# Fitting a minibinder to a CRISPR type III-associated protein

Oily side chains and acidic ones lie close together at this site on a bacterial CRISPR type III-associated protein domain-containing protein. A binder has to cover the hydrocarbon without leaving polar groups stripped of water and short of partners. Here a 91-residue minibinder approaches that surface mainly through helices 3 and 4.

Target sequence: MPAYKLQFDLRSAATFGRGDGVAGLVDEEVEHDADGLPFLRGRTLKGLLAEECANILYALGVQQRADQWRQTAYRLFGCPGSTIADTGMLRVSDARLPDALRTAIKMAVRNGELSADEVLESLTAIRRQTSMNEYGAPERGSLRSLRVVLPGTMFEATLEFAAEPDAQTLALLVACILAWRRAGTGRNRGRGRLQARLIDSDGVDITERYFRVFAGEVGQ

Starting binder: MDELERLVEEFGDDFKDVAEALEELARRLKRKGKNSEEYYTAKTAVQILKNKMGFDNKKSVKRFVILLLRALGSGERERFLRLLKEAKKRR

Predicted complex (target, then binder):
């Protein structure tokens, strides 16, 4: 089966949070691997696409074509309400920096040329923020430090399908990808803005092609 | 340490010329079309350099640039070296 890629670049700083449960002195840290490389978990990424899918289905309403798209969505992401497993056809890897750059960095860490901390620090910055109360003033005692992945950083994830996707499946997936605009914490504060695209096995951006398929079907 | 590493180290902490050379390389790679991984790699490196130009850990940023250039194919490395030498001559 040919492998597809989901590629995105950050348009604003993003915190792909680790979800730490540490006591009230914990700053927000980004998910990073043992070599200091930030990443977005594939499970989270798939969930974000599924959220966009649900929004698209809601906008389509209850018309007969909406039923076709709903069935396609169930095949792609799995049926709602399953508590045992999500068995949809789409598998999403973790989103990581481009492979050539990752390989070079991992070699440098293994060789002692860089430490994992130096890698993380080079790809990120630390920001400070306070919560605002209902009157728009800073809330006392709410100052936090959080790590952000720098704007302009490129990530890619491998998309795998249990069966060969047809044009309608790719069209729906592309609609979700184009609707997906943010990741990470603090999305309501403008953090985590991104632009995403679907890349085929030949490295060709097929996003526009399959969006036209989606738009043509919906416009009927 | 090869010629590329030596030349990049000669710029010391002045990342402006390095960023300029990477931007020009990225523009050339974009003209090849088809969303090449080399284009996105160069674009990411330029963004890292721009975001780090005021940081105290400039040595790590220089090391990142060197590692990135090792990840490029030899032809793109040679183009980058030429662009960097041109930028140095202007100074």
């Amino acid at each position: 089966m040919p492998a597809y890629k989901l590629q995105f670049d950050l348009r604003s700083a993003a915190t792909f949070g680790r979800g730490d449960g540490v006591a009230g002195l914990v700053d927000e840290e980004v998910e990073h691997d043992a070599d200091g490389l930030p990443f977005l978990r594939g499970r989270t990424l798939k969930g974000l696409l599924a959220e966009e899918c649900a929004n698209i289905l809601y906008a389509l309403g209850v018309q007969q074509r909406a039923d076709q798209w709903r069935q396609t969505a169930y095949r792609l992401f799995g049926c709602p309400g399953s508590t045992i497993a999500d068995t949809g056809m789409l598998r999403v890897s973790d989103a990581r920096l481009p492979d050539a750059l990752r390989t070079a960095i991992k070699m440098a860490v293994r060789n002692g040329e860089l430490s994992a901390d130096e890698v993380l620090e080079s790809l990120t910055a630390i920001r400070r923020q306070t919560s605002m109360n209902e009157y728009g003033a800073p809330e006392r005692g709410s100052l936090r430090s959080l790590r952000v992945v720098l704007p302009g950083t490129m990530f890619e994830a491998t998309l795998e399908f249990a069966a060969e996707p047809d044009a309608q499946t790719l069209a729906l997936l592309v609609a979700c990808i184009l609707a997906w605009r943010r990741a990470g914490t603090g999305r309501n504060r403008g953090r985590g803005r991104l632009q995403a695209r679907l890349i085929d096995s030949d490295g060709v951006d097929i996003t526009e092609r399959y969006f036209r398929v989606f738009a043509g079907e919906v416009g009927q | 340490m090869d010629e590329l590493e030596r030349l990049v180290e000669e710029f010391g902490d002045d990342f402006k010329d390095v960023a300029e050379a990477l931007e020009e390389l990225a523009r050339r790679l974009k003209r090849k079309g088809k969303n090449s991984e080399e284009y996105y790699t160069a674009k990411t490196a330029v963004q890292i350099l721009k975001n780090k130009m005021g940081f105290d850990n400039k040595k790590s940023v220089k090391r990142f640039v060197i590692l990135l250039l090792r990840a490029l194919g030899s032809g793109e490395r040679e183009r980058f070296l030429r662009l960097l030498k041109e930028a140095k001559k202007r100074r």

The structures and all changes in binding come from computation, not experiment. Each mutant carries replacements in the binder and is compared with the parent, the best design up to that point.

## 1. K52P + F64Y

Predicted affinity decreases with K52P + F64Y. In the parent, K52 hydrogen-bonds to the backbone of target E121 and T124, while F64 rests against target I105, S122 and L123. Proline could disturb helix 3 and tyrosine adds a hydroxyl in oily surroundings, but the mutant cannot be placed reliably, and the two effects are not separable.

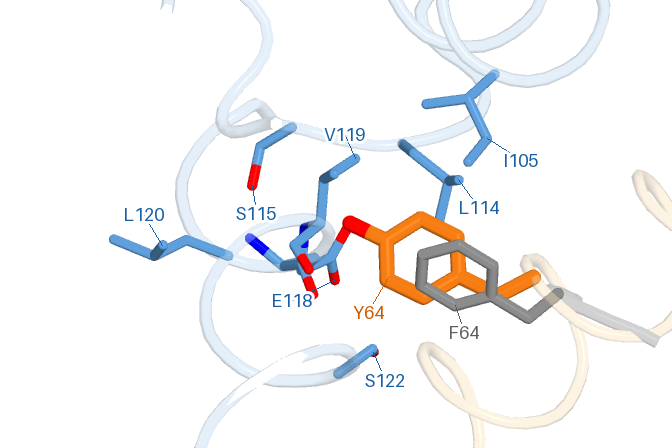
F64Y is overlaid on the parent's pose near target I105, L114 and S122, with the old side chain gray, the new one orange and target residues blue. Dashes in these pictures mark polar contacts in a single prediction; the text counts only contacts that most of the models share.

## 2. Y40W + T44I + L68G

The modelled interaction gets much stronger with Y40W + T44I + L68G. On helix 3, tryptophan keeps tyrosine's contact with target M154 and trades Q7 for D9. Threonine only grazed the target, whereas isoleucine settles against its P98 and L101. On helix 4, glycine gives up most of leucine's contact with L101, and elsewhere the backbone of binder N35 gains a hydrogen bond to target Q7. Better nonpolar coverage by helix 3 is a plausible cause, though no single replacement can take credit. All three carry forward.

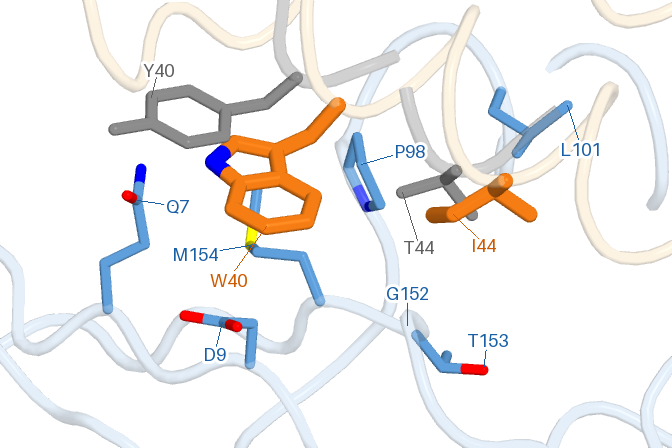
Y40W and T44I are shown with target Q7, D9, P98, L101 and M154.

## 3. E37V

E37V sharply decreases predicted affinity. The parent's glutamate, on helix 3, forms a salt bridge with target K5, touches P98 and hydrogen-bonds to the backbone of D99, despite the nearby negative charges of D99 and E156. Valine can make neither polar interaction, which may be why the mutant has no dependable pose.

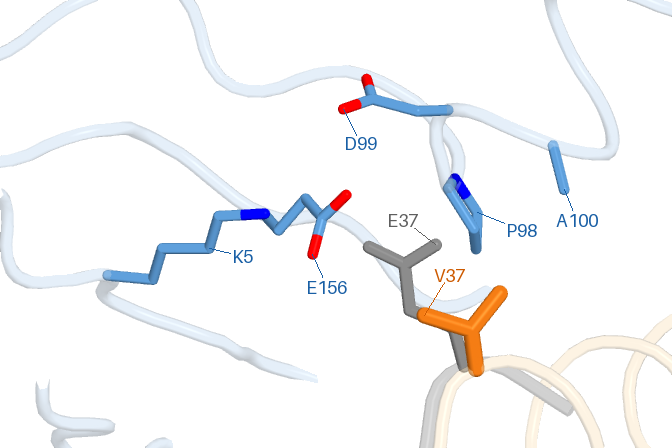
E37V is shown among target K5, P98, D99 and E156.

## 4. E37L + L67R

With E37L + L67R, the modelled interaction is far weaker. Leucine again removes the polar group at 37, and arginine puts a charge where helix 4 meets the nonpolar A104, I105 and A108 of the target. Either could hurt, and the placement is too uncertain to tell.

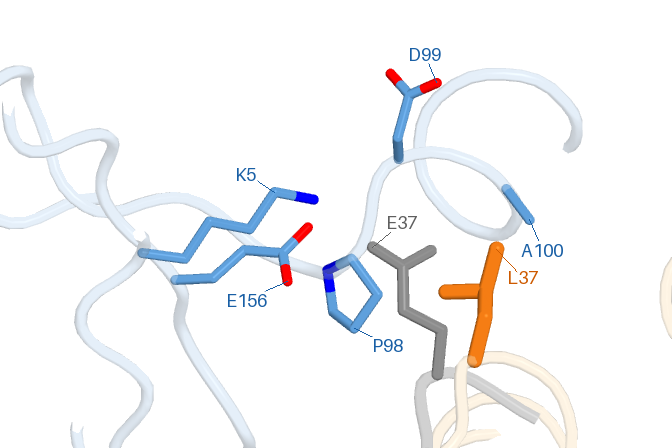
E37L is shown beside target K5, P98, D99 and E156.

## 5. I48V + L67I

Predicted affinity increases for I48V + L67I. The smaller residue at 48 shifts its contact from target L123 to S122. Isoleucine at 67 keeps leucine's contacts with target A104, I105 and A108 and also reaches L114, and binder S60 now meets target E118. The chemistry hardly changes, so the pair probably improves the fit of shapes. This mutant becomes the parent.

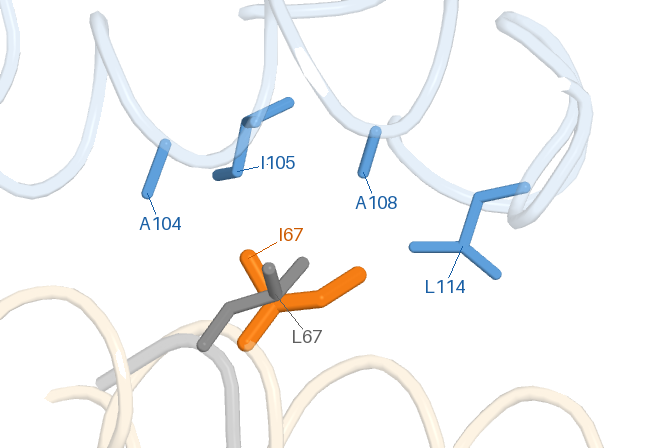
L67I is shown against target A104, I105, A108 and L114.

## 6. E37N

E37N leaves predicted affinity essentially unchanged. In this parent, glutamate hydrogen-bonds to the backbone of target D99 and A100. Asparagine loses the A100 bond but keeps the D99 bond and the P98 contact, which suggests that hydrogen bonding matters more here than charge. The parent keeps E37.

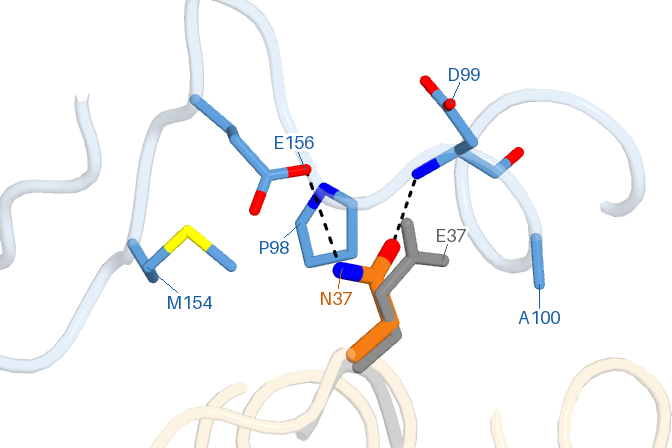
E37N is shown with target P98, D99, A100 and E156.

## 7. Q47I

The modelled interaction gets stronger with Q47I. Glutamine, on helix 3, lay against target G152, and isoleucine holds that contact while adding L150. A branched hydrocarbon seems the better partner for a leucine and the surface left open by a glycine. I47 is carried forward.

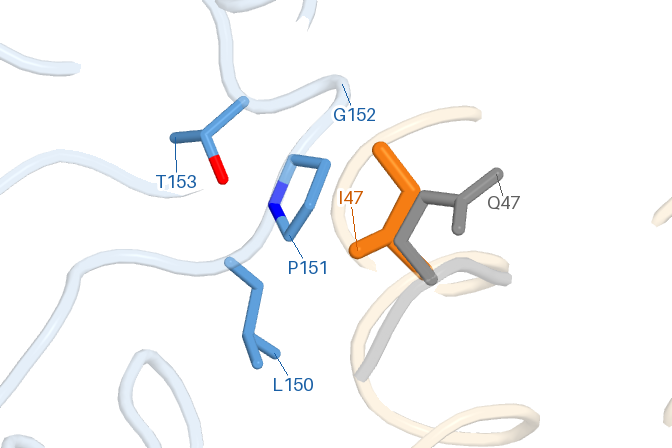
Q47I is shown beside target L150, P151 and G152.

## 8. D2E + E38S + I47Q

D2E + E38S + I47Q weakens the modelled interaction. Binder positions 2 and 38 have no lasting target contact before or after. The restored glutamine only skims target L150, P151 and G152, and binder N35 loses its bond to target Q7. Given the previous mutant, the reversal at 47 is the likeliest cause.

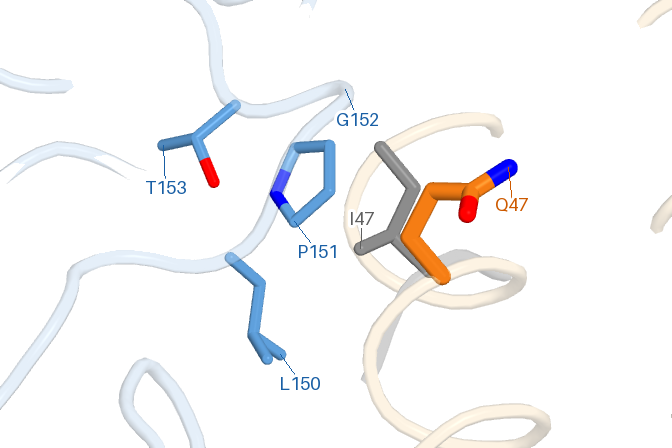
I47Q is shown near target L150, P151 and G152.

## 9. E37N

Tried on the I47 parent, E37N again makes no appreciable difference to predicted affinity. Asparagine keeps the backbone bond to target D99, loses the one to A100 and gains a hydrogen bond to E156. Together with relief from charge repulsion, these changes may simply balance. E37 stays.

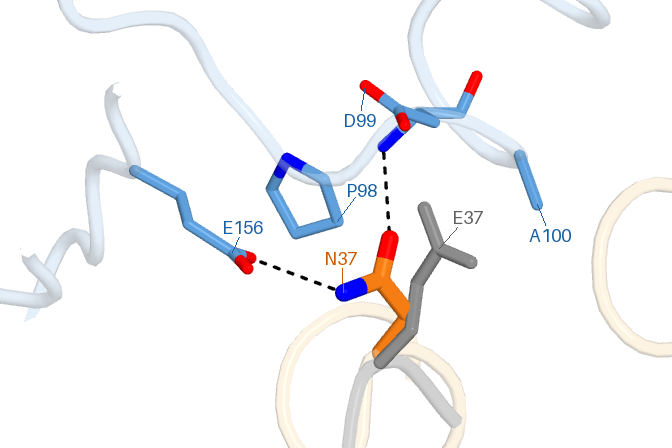
E37N is shown among target P98, D99, A100 and E156.

## 10. K52A

Predicted affinity decreases with K52A. Lysine reaches from helix 3 across target S122 to the backbone of E121 and T124, where its amino group can donate hydrogen bonds to carbonyl oxygens. Alanine makes no sustained contact, so both reach and polarity may count.

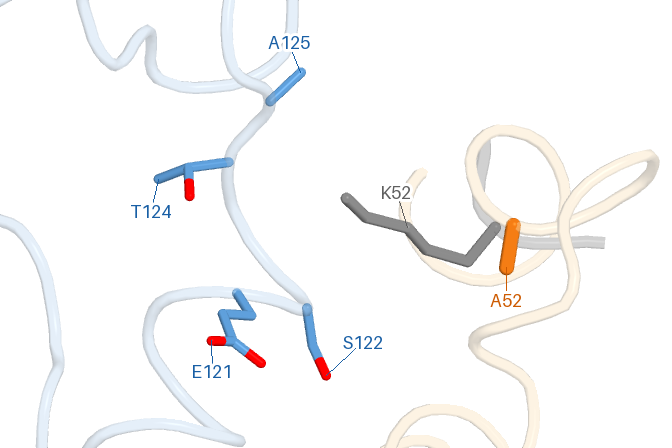
K52A is shown with target E121, S122 and T124.

## 11. N35L + E37D + I44V

The modelled interaction gets weaker with N35L + E37D + I44V. At loop position 35, the backbone bond to target Q7 disappears and contact moves from I199 to R197, although binder W40 picks up a bond to Q7. Aspartate preserves glutamate's bonds to the target's D99 and A100 backbone. Valine retains target L101 but loses isoleucine's contacts with P98 and T153. The losses at 35 and 44 look more suspect, but neither is isolated.

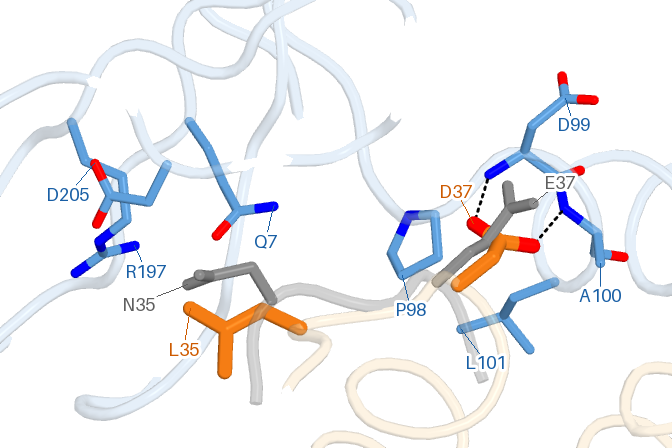
E37D and N35L are shown with target Q7, P98, D99, A100 and R197.

## 12. N57A + R63E + A71P

A large decrease in predicted affinity follows N57A + R63E + A71P. Loop residue N57 has no regular target partner, but on helix 4, R63 bonds to the backbone of target E113 and leans on L114, while A71 meets target A100. Glutamate could be repelled by this acidic region, and proline could bend the helix. Both ideas are tentative, since no trustworthy pose emerges.

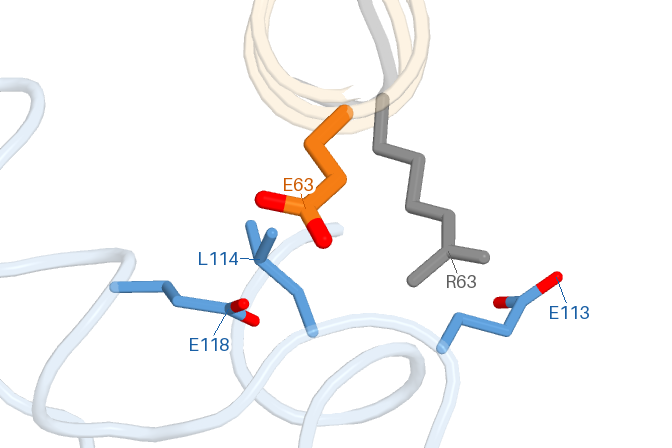
R63E is overlaid on the parent's pose near target E113, L114 and E118.

## 13. F64Y

F64Y alone makes the modelled interaction much weaker. Phenylalanine sits among target I105, L114, S122 and L123, and tyrosine keeps these contacts except for L114. The added hydroxyl finds no hydrogen bond to the target, so it may crowd the site or pay for shedding water without compensation. It could also have contributed to the first mutant's decline.

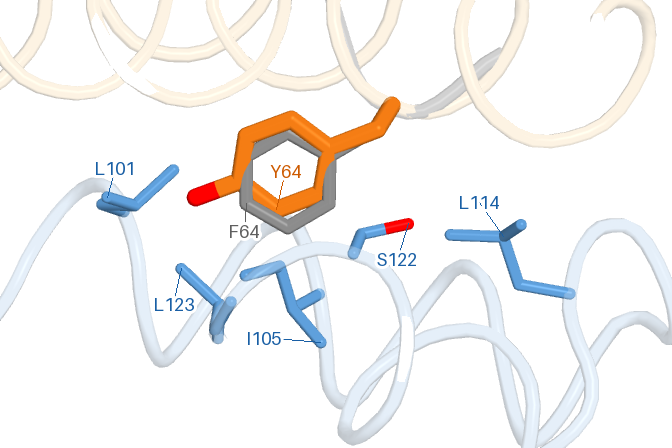
F64Y is shown among target I105, L114, S122 and L123.

## 14. W40Y + I47F + S60W

Predicted affinity decreases steeply for W40Y + I47F + S60W. Tyrosine keeps target M154 but loses tryptophan's contact with D9. Phenylalanine adds target P151 to L150 and G152, and tryptophan at 60 spreads from target E118 to E121 and S122. The contacts do not readily explain so large a loss; evidently touching more of the target is not enough.

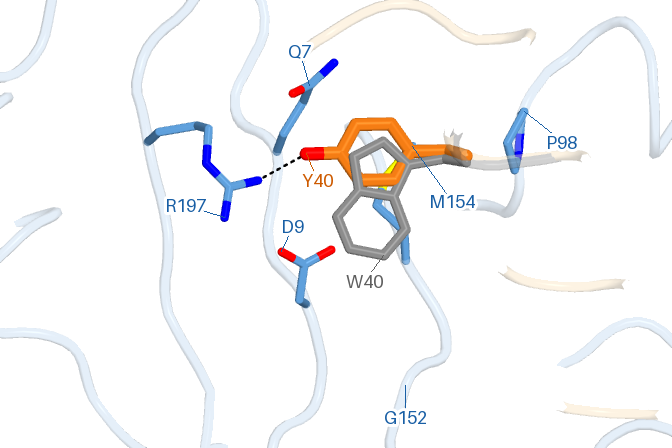
W40Y is shown with target Q7, D9 and M154.

## 15. K52L

K52L weakens the modelled interaction. Leucine keeps lysine's contact with target S122 but cannot bond to the backbone of E121 and T124. Binder N51 gains backbone bonds to target S122 and T124, while binder F64 loses target L123. Taken with K52A, this suggests that hydrocarbon alone cannot stand in for lysine's amino group.

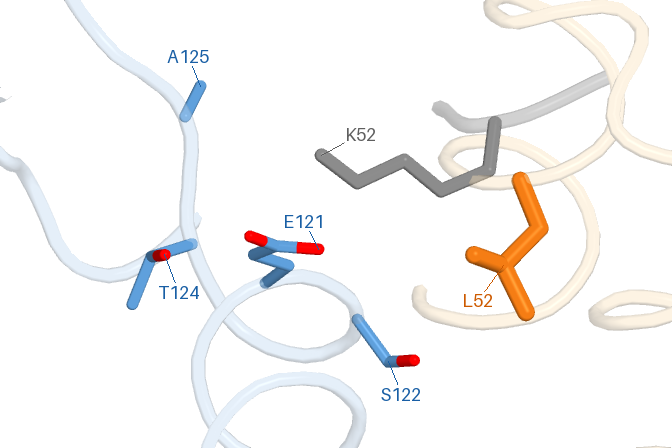
K52L is shown beside target E121, S122 and T124.

## 16. E37V + R70H

The modelled interaction is far weaker with E37V + R70H. Valine only brushes target P98, D99 and A100, and glutamate's backbone bonds are gone. On helix 4, the shorter, mostly neutral histidine loses arginine's salt bridge to target E113. E37V was already costly in an earlier parent, so histidine's share is unknown.

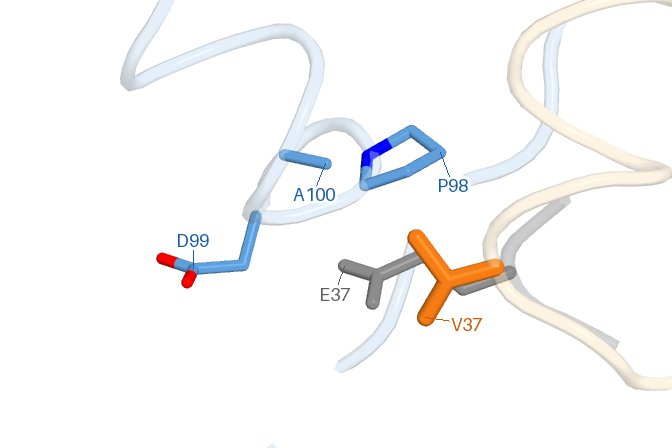
E37V is shown near target P98, D99 and A100.

## What this target wants

The best design is mutant 7, which carries Y40W + T44I + Q47I + I48V + L67I + L68G. Its interface is confidently modelled, and its predicted affinity is far above that of the starting binder.

Final binder: MDELERLVEEFGDDFKDVAEALEELARRLKRKGKNSEEYWTAKIAVIVLKNKMGFDNKKSVKRFVIIGLRALGSGERERFLRLLKEAKKRR

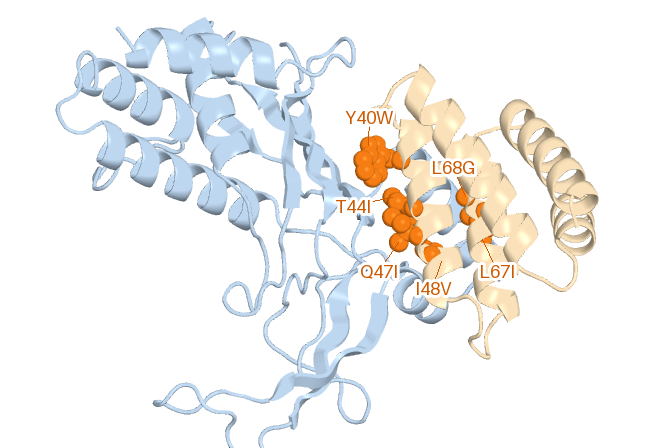
The final complex is shown with the target pale blue, the binder pale orange and the side chains that differ from the start as orange spheres.

The predictions favor a closely fitted nonpolar center. On binder helix 3, W40 covers target M154, I44 meets P98 and L101, V48 lies against S122, and I47 covers L150 and G152. On helix 4, F64 and I67 share the patch around target I105 and L114. Single replacements support I47 and F64, while the others gained their places in combination.

Around that center, the predictions favor polar side chains that reach the target backbone: glutamate or asparagine at 37 for target D99, and lysine at 52 for E121 and T124. Binder R63 and R70 suit the region around target E113, though neither is tested alone. The clearest things to avoid are a nonpolar residue at 37 or 52 and a hydroxyl on the ring at 64. Helical prolines, a charge at 67 and bulky rings at 47 and 60 also deserve caution, but their evidence comes only from combined replacements.